Nanobody replacements against a Paenibacillus DinB-like protein

The surface covered by this nanobody on its target, a DinB-like domain-containing protein from Paenibacillus, consisted of two helical stretches and a short strand with flanking loops. It mixed hydrophobic side chains, arginines and exposed backbone.

Target: MEDAHRNFIRISLHRMCDHYAPKLDAVLRSLSTEDVWLKESGHSNSIGGIVLHIGEHIRRHIDRYSYLGPIAAGGIESYFPDEGIDVTELRSRAAKTFGEWKRLISRHLAAEHDVERLDMADVYHLVEHTGYHLGQIIDRAQRLSGMRFQFMQGGINERKLKKLLEHEK

Starting nanobody: QVQLQESGGGLVQAGGSLRLSCAASGILSEANAVAWYRQTPGKQRERIAIIVGRILLMYVDSVKGRFTISRDDAKNTMYLQMNSLIPEDTAVYYCNLSIERNLRITTFWGRGTQVTVSS

Backbone model:
């Protein structure tokens, strides 16, 4: 009878891991390390800084719902580190973080676990935050490359998402 | 170890179409990115279309809507469908692929094929 809560968590899992994560990886693969760390102005964040900012939000969400608990730290609103690491290493870190989050959410979706322990407001905020920043990254990457981007429809189709939810019932 | 060979170039009138093919001697399915470039005399080689991670297609504005890049992994071939050709499309066209292994990217180039568009 808690189908709405469970379906919301499943939708969120697919949005993060089957839509956002693959798009982020493909966009980063299209960029050089130099482009990833370029700042368009003295006060703008780099693509790399935004990726690490997304990763920090995901990490904090993982920690909240694990027995390790959160690490004492300030807010993330100003956390856009300028690390300058190779773009392939940045992609690897992002993939690991999304993967760990996927495993956490999948465990809570298992039949013997109470998915209602996942706060829907927290999950919604994470999905919203990630989507917002992915949009920034895509737009900047398009400008830096001088090329027009076109994502294949098979990865984000709402019809596919609905079929996945119906099949799991 | 991976060799690429383009075909399908030639002379065509403005408004016409050509389909370029690029046959790979290795397994194309291992490529993380496939692309077409073109070069006119006196200019740098320009990347005009690329497929990244099988989900992101990228085109320069001058060919968007007229050219379509595709790949057929079963045939180890990539393609460039070129429609509504104009004289400014005259160039040598090169195919390119990239393979990522152990965080290292290796890039392979074709020899090029001439496309000439007459008015």
């Amino acid at each position: 009878m808690e189908d709405a809560h469970r379906n919301f968590i499943r939708i969120s899992l697919h949005r993060m891991c089957d839509h956002y994560a693959p798009k982020l990886d493909a966009v980063l693969r299209s960029l050089s390390t130099e482009d990833v760390w370029l700042k368009e102005s003295g006060h703008s964040n780099s693509i790399g800084g935004i990726v690490l900012h997304i990763g920090e939000h995901i990490r904090r969400h993982i920690d909240r719902y694990s027995y390790l608990g959160p690490i004492a730290a300030g807010g993330i609103e100003s956390y856009f580190p300028d690390e300058g690491i190779d773009v392939t290493e940045l992609r690897s870190r992002a993939a690991k973080t999304f993967g760990e989050w996927k495993r956490l959410i999948s465990r809570h979706l298992a039949a013997e676990h109470d998915v209602e322990r996942l706060d829907m407001a927290d999950v919604y905020h994470l999905v919203e935050h990630t989507g917002y920043h992915l949009g920034q990254i895509i737009d900047r990457a398009q400008r830096l490359s001088g090329m027009r981007f076109q994502f294949m429809q098979g990865g984000i189709n709402e019809r596919k998402l609905k079929k996945l939810l119906e099949h799991e019932k | 170890q991976v060799q690429l060979q383009e075909s399908g170039g030639g002379l065509v009138q403005a408004g016409g179409s050509l389909r370029l093919s690029c046959a790979a001697s290795g397994i194309l399915s291992e490529a993380n990115a496939v692309a077409w470039y073109r070069q006119t005399p006196g200019k740098q080689r320009e990347r005009i279309a690329i497929i990244v991670g099988r989900i992101l297609l990228m085109y320069v504005d001058s060919v968007k809507g007229r050219f379509t890049i595709s790949r057929d992994d079963a045939k180890n071939t990539m393609y460039l469908q070129m429609n509504s050709l104009i004289p400014e499309d005259t160039a040598v066209y090169y195919c390119n692929l990239s393979i990522e292994r152990n965080l290292r990217i290796t890039t392979f180039w074709g020899r090029g094929t001439q496309v000439t568009v007459s008015s």

All structures and binding effects here were computed, not measured. Numbering runs sequentially along each chain, not by an antibody scheme. Each design was built from and compared with the reference, the best design up to that point.

Design 1. After L56F and Y59Q in CDR2, the predicted interface was far less stable. The binder's Leu56 had nestled against target Ala26, Val27, Phe149 and Phe151, while Tyr59 had hydrogen-bonded to target Arg148, backbone to backbone. The variant could not be placed reliably, and neither replacement could be singled out.

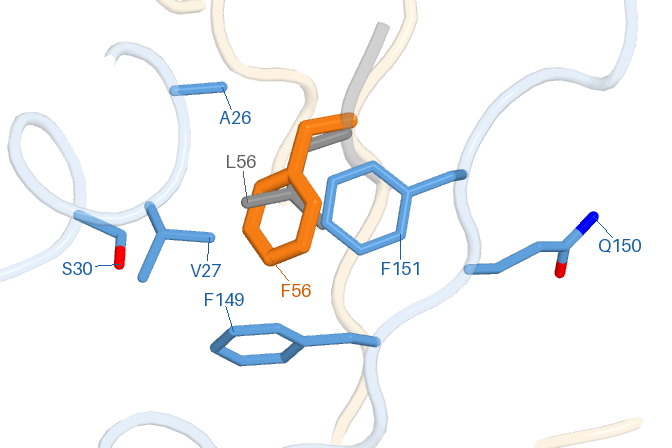
L56F laid onto the reference pose near target Ala26, Val27, Phe149 and Phe151, with the old side chain gray, the new one orange and the target blue. Only one of the repeated predictions is pictured each time, with dashes for its possible hydrogen bonds; the text goes by what most predictions agree on, which may be fewer bonds.

Design 2. Predicted binding by the L56T, L57I variant trailed the reference badly, with no dependable pose. Binder Leu57 had paired its backbone with target Gln150 and leaned on Met152. Threonine at 56 may have been too short and polar for the hydrophobic patch, though it was not tested alone.

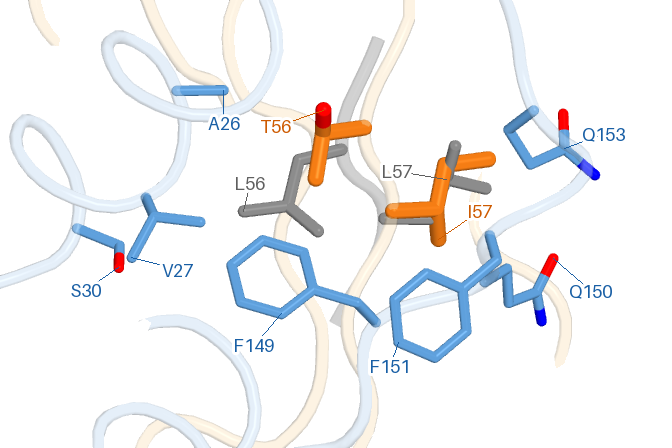
L56T and L57I near target Ala26, Phe149, Gln150 and Phe151.

Design 3. With Y59R, the binder's hold was expected to loosen sharply. No reliable pose emerged. Arginine could in principle have kept the backbone bond to target Arg148, so the tyrosine side chain probably mattered too, perhaps by supporting the binder's strand.

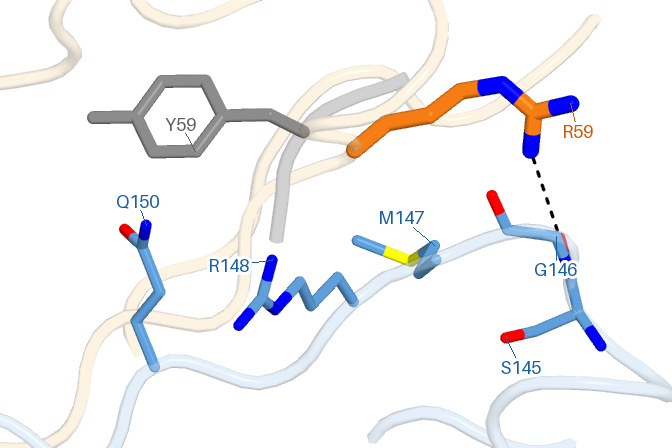
Y59R beside target Met147, Arg148 and Gln150.

Design 4. After R54D and I55V in CDR2, the modelled interface was more stable, and this became the reference. Asp54, like the arginine, only grazed target Met152, and now Gly154 too. Val55 kept the contacts with target Pro22, Lys23 and Ala26 and the backbone bond to Met152, adding Phe151. Elsewhere, binder Asn32 and Arg47 gained hydrogen bonds to target Arg29 and the Ser30 backbone, respectively. Either a snugger fit or less positive charge could have helped.

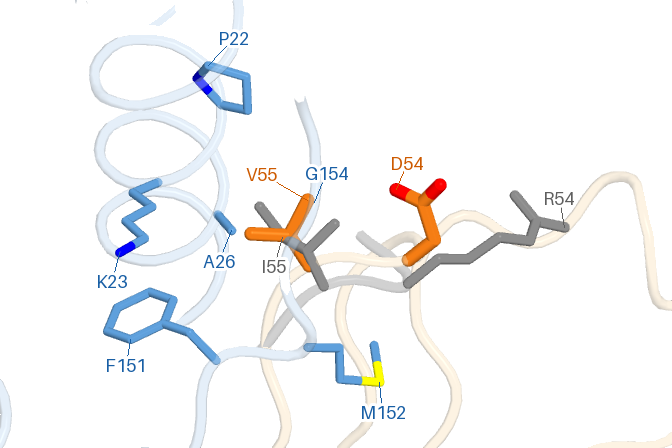
R54D and I55V with target Pro22, Lys23, Ala26, Phe151 and Met152.

Design 5. Computed binding by the G53W, Y59W variant fell far behind the reference. Where Gly53 had brushed target Met152, Trp53 reached Ala26 and hydrogen-bonded to Asp25. Trp59, however, lost the backbone bond to target Arg148 and merely skimmed Met147. The bulky rings may have disturbed the strand pairing.

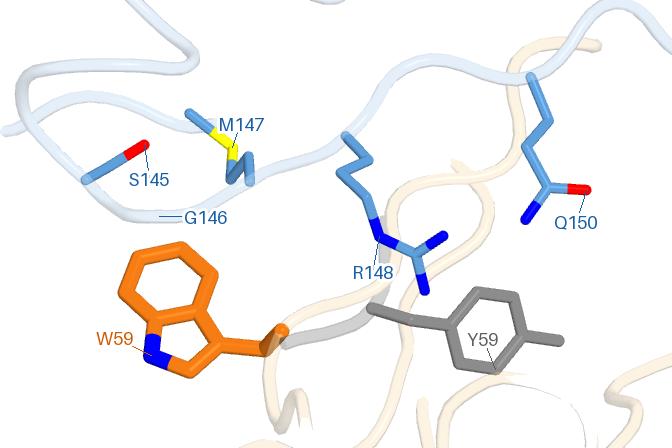
Y59W near target Met147, Arg148 and Gln150.

Design 6. With I51F and M58Q in CDR2, the predicted hold loosened greatly, leaving no trustworthy pose. Binder Ile51 had hardly met target Met152, whereas Met58 had rested against Ser30, Met147 and Phe149. A larger residue at 51 or a polar one at 58 could have been responsible.

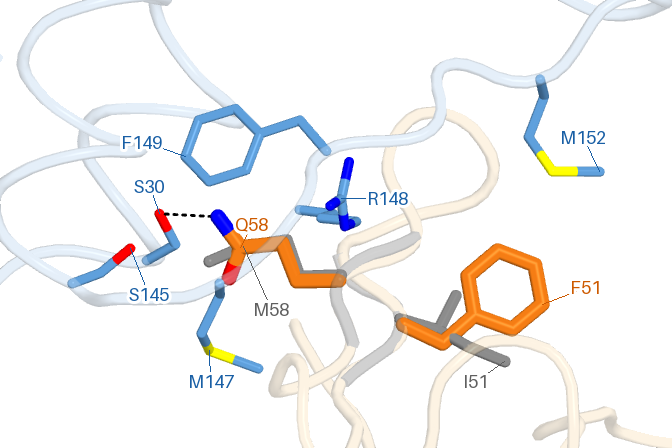
I51F and M58Q near target Ser30, Met147, Phe149 and Met152.

Design 7. After N32D in CDR1 and R104K in CDR3, the predicted interface was more stable, making this the reference. Asp32 turned asparagine's hydrogen bond with target Arg29 into a salt bridge. Position 104 had no lasting target contact either way, so charge pairing was the likelier explanation, though it was not isolated.

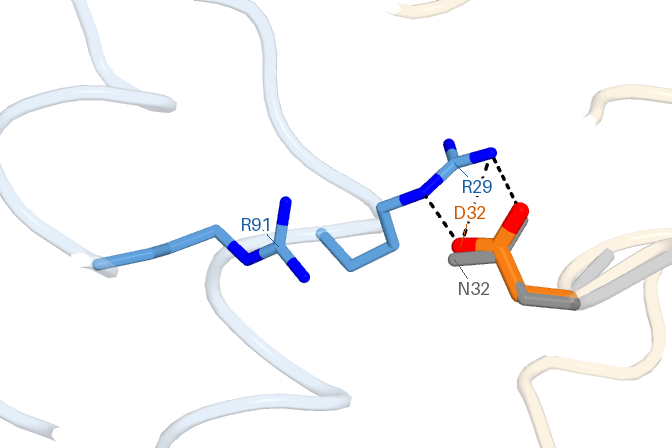
N32D with target Arg29 and Arg91.

Design 8. Predicted binding by the M58G variant surpassed the reference, which it replaced. Glycine gave up methionine's packing and only brushed target Met147, Arg148 and Phe149. Binder Ile50 now met Met147, while Ser98 and the Leu103 backbone hydrogen-bonded to target Arg29 and Thr88, respectively. Despite lost contacts with target Val27 and Phe151, removing the side chain may have let the binder settle better.

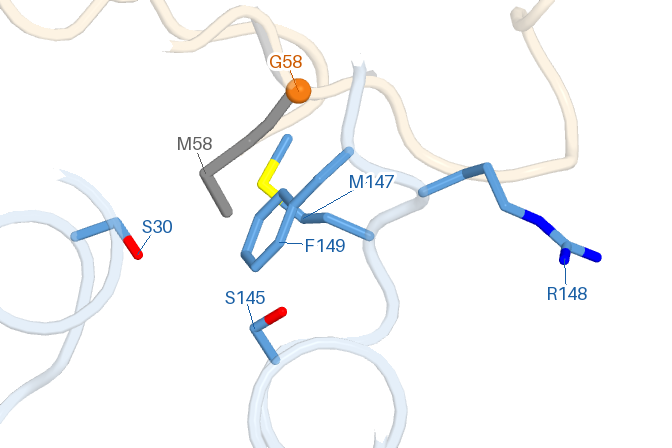
M58G near target Ser30, Met147, Arg148 and Phe149.

Design 9. With E100W and I105Y in CDR3, the hold was expected to slacken greatly. Trp100 lay against target Thr88 but forfeited glutamate's salt bridges to Arg29 and Arg91. Tyr105 scarcely reached Arg29 and Thr88, where isoleucine had fitted closely. Aromatic bulk seemed a poor exchange for charge and fit.

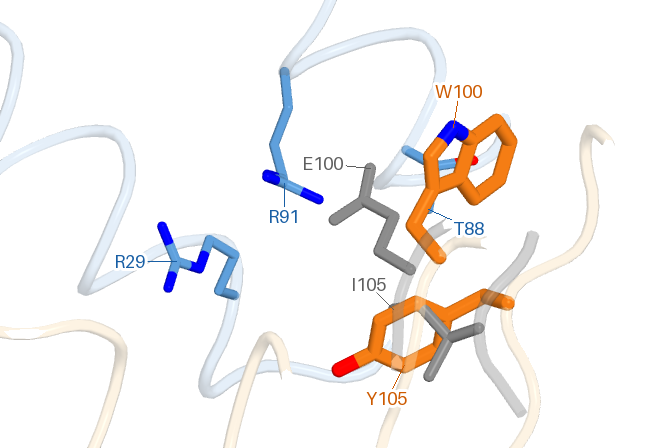
E100W and I105Y with target Arg29, Thr88 and Arg91.

Design 10. After D54E and G58N, the computed interface was much less stable, and no credible pose was found. Both binder positions had touched the target only lightly. Asparagine may have crowded the space by target Met147 and Phe149, but the longer acid at 54 could not be excluded.

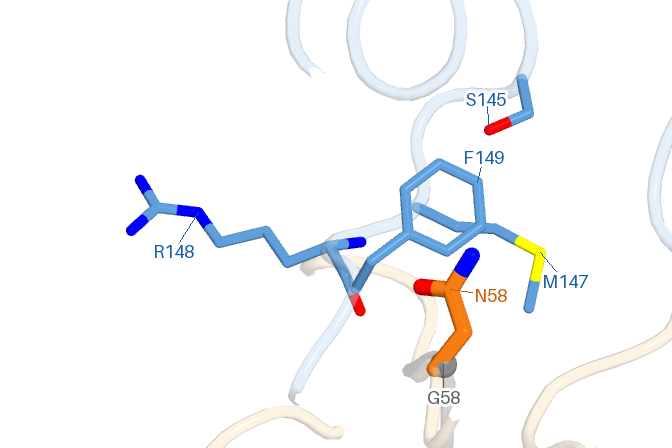
G58N beside target Met147, Arg148 and Phe149.

Design 11. Modelled binding by the G58Y variant lagged far behind the reference, again without a reliable pose. Flexible methionine had been accommodated at 58, but a rigid ring probably could not fit beside target Met147 and Phe149.

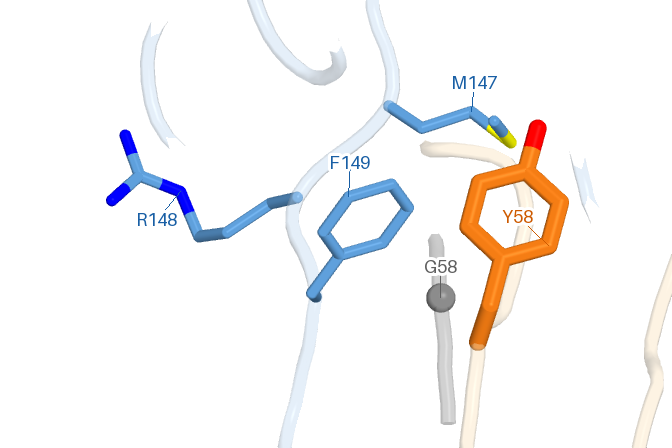
G58Y beside target Met147, Arg148 and Phe149.

Design 12. With L56V, the predicted hold weakened severely. Valine left leucine's site on target Ala26, Phe149 and Phe151 and only grazed Gln150. Binder Val55 lost Pro22, Ala26 and its backbone bond to Met152, while binder Lys64 came near the like-charged target Arg148. Leucine's reach and shape apparently anchored the loop.

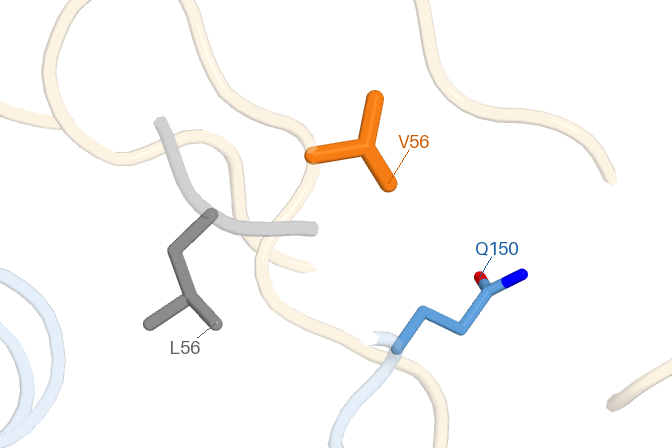
L56V near target Gln150, with the old binder laid onto the new pose.

Design 13. After L57I, the predicted interface was about as stable as before, and the reference stayed. Isoleucine kept the backbone bond to target Gln150 and the contact with Met152, though some contacts elsewhere shifted. In hindsight, this pointed toward L56T as the problem in design 2.

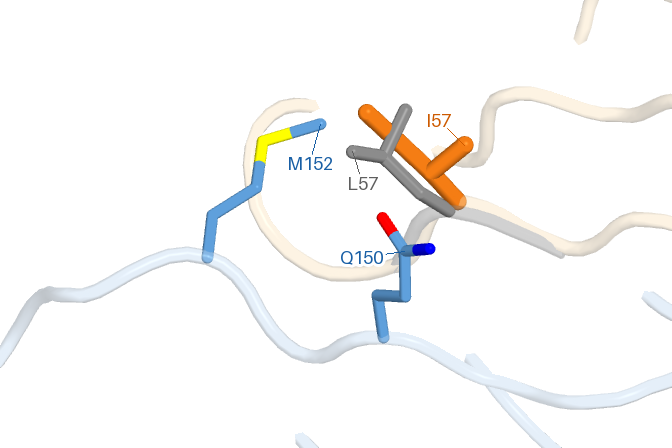
L57I with target Gln150 and Met152.

Design 14. Computed binding by the D32H variant fell well short of the reference, a large drop. Histidine still touched and hydrogen-bonded to target Arg29, but the salt bridge was gone. In CDR2, Val55 lost its backbone bond to target Met152 and Leu56 lost Ala26, suggesting that the ring also shifted the binder.

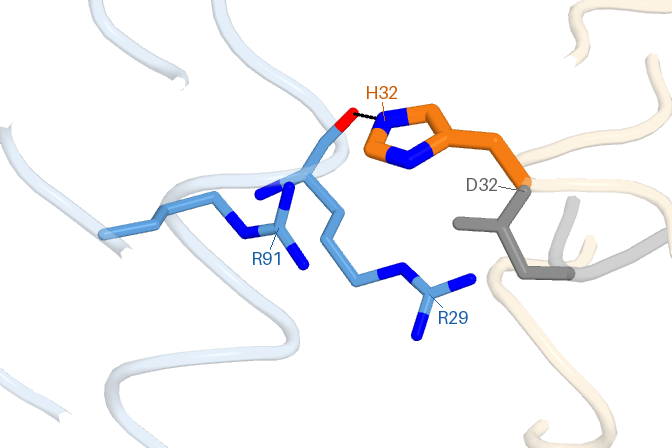
D32H with target Arg29 and Arg91.

Design 15. With V52Y in CDR2, the hold was expected to loosen. Valine had sat against target Ala26 and Arg29, whereas tyrosine met Arg29 and Ser30. CDR3 also lost contacts with target Thr88, so the ring may have nudged the binder away from the helices.

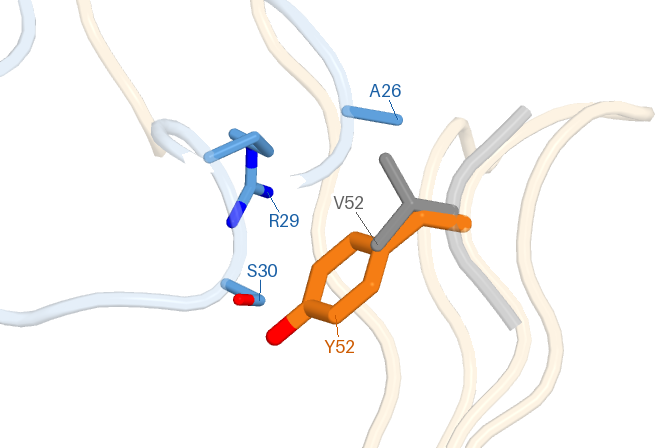
V52Y with target Ala26, Arg29 and Ser30.

Design 16. After I50T and L56Q in CDR2, the modelled interface was far less stable and had no dependable pose. Binder Ile50 had covered target Ser30 and Met147, and Leu56 the patch around Phe149. Both replacements put polar groups into largely hydrophobic contacts, so either could have hurt.

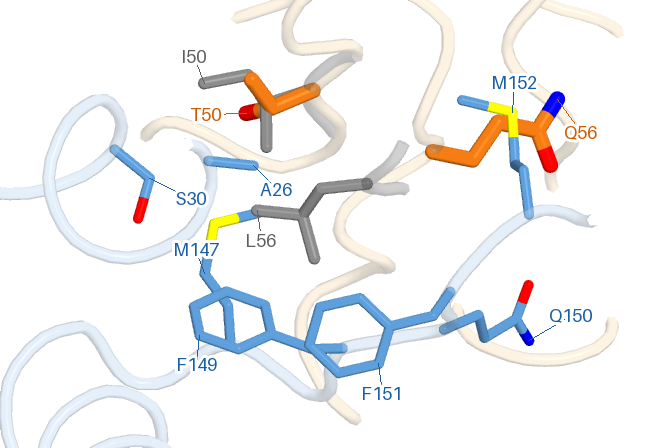
I50T and L56Q laid onto the reference pose near target Ser30, Met147, Phe149 and Phe151.

Design 17. Predicted binding by the L56I, L57R variant trailed the reference by a wide margin, with no reliable placement. Isoleucine branches nearer the backbone than leucine and may have fitted poorly against target Phe149 and Phe151. Arginine also put a charge beside target Met152, so the cause remained unresolved.

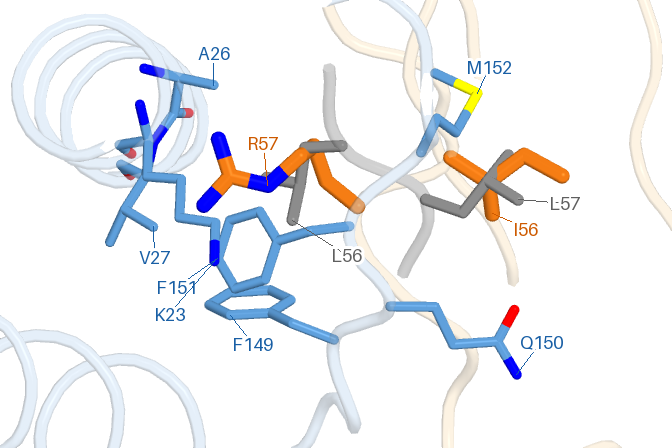
L56I and L57R laid onto the reference pose near target Ala26, Phe149, Phe151 and Met152.

The best overall was design 8, carrying N32D, R54D, I55V, M58G and R104K. Its predicted binding was far better than the start's, with a confidently modelled interface.

Final nanobody: QVQLQESGGGLVQAGGSLRLSCAASGILSEADAVAWYRQTPGKQRERIAIIVGDVLLGYVDSVKGRFTISRDDAKNTMYLQMNSLIPEDTAVYYCNLSIERNLKITTFWGRGTQVTVSS

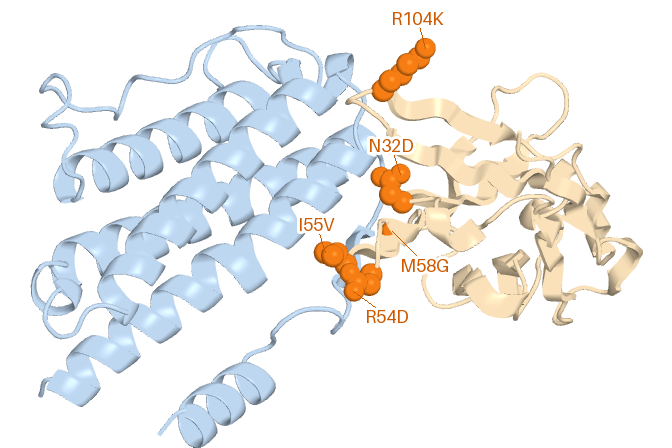
The final complex, with the target pale blue, the binder pale orange and side chains differing from the start as orange spheres.

For this target, the predictions favored a CDR2 whose backbone at 55, 57 and 59 paired with target Met152, Gln150 and Arg148. They favored leucine at binder position 56 against target Ala26, Phe149 and Phe151, compact aliphatic residues at 50, 52 and 55, leucine or isoleucine at 57, glycine at 58 and tyrosine at 59. Around that core, the preferred design offered acids to the target's arginines: Asp32 to Arg29, Glu100 to Arg29 and Arg91, and framework Asp61 to Arg148, which was never varied. The predictions argued against replacing Leu56 or Tyr59, putting rings at 52 or 58, and giving up the acids at 32 or 100, although the evidence at 100 came only from a paired replacement.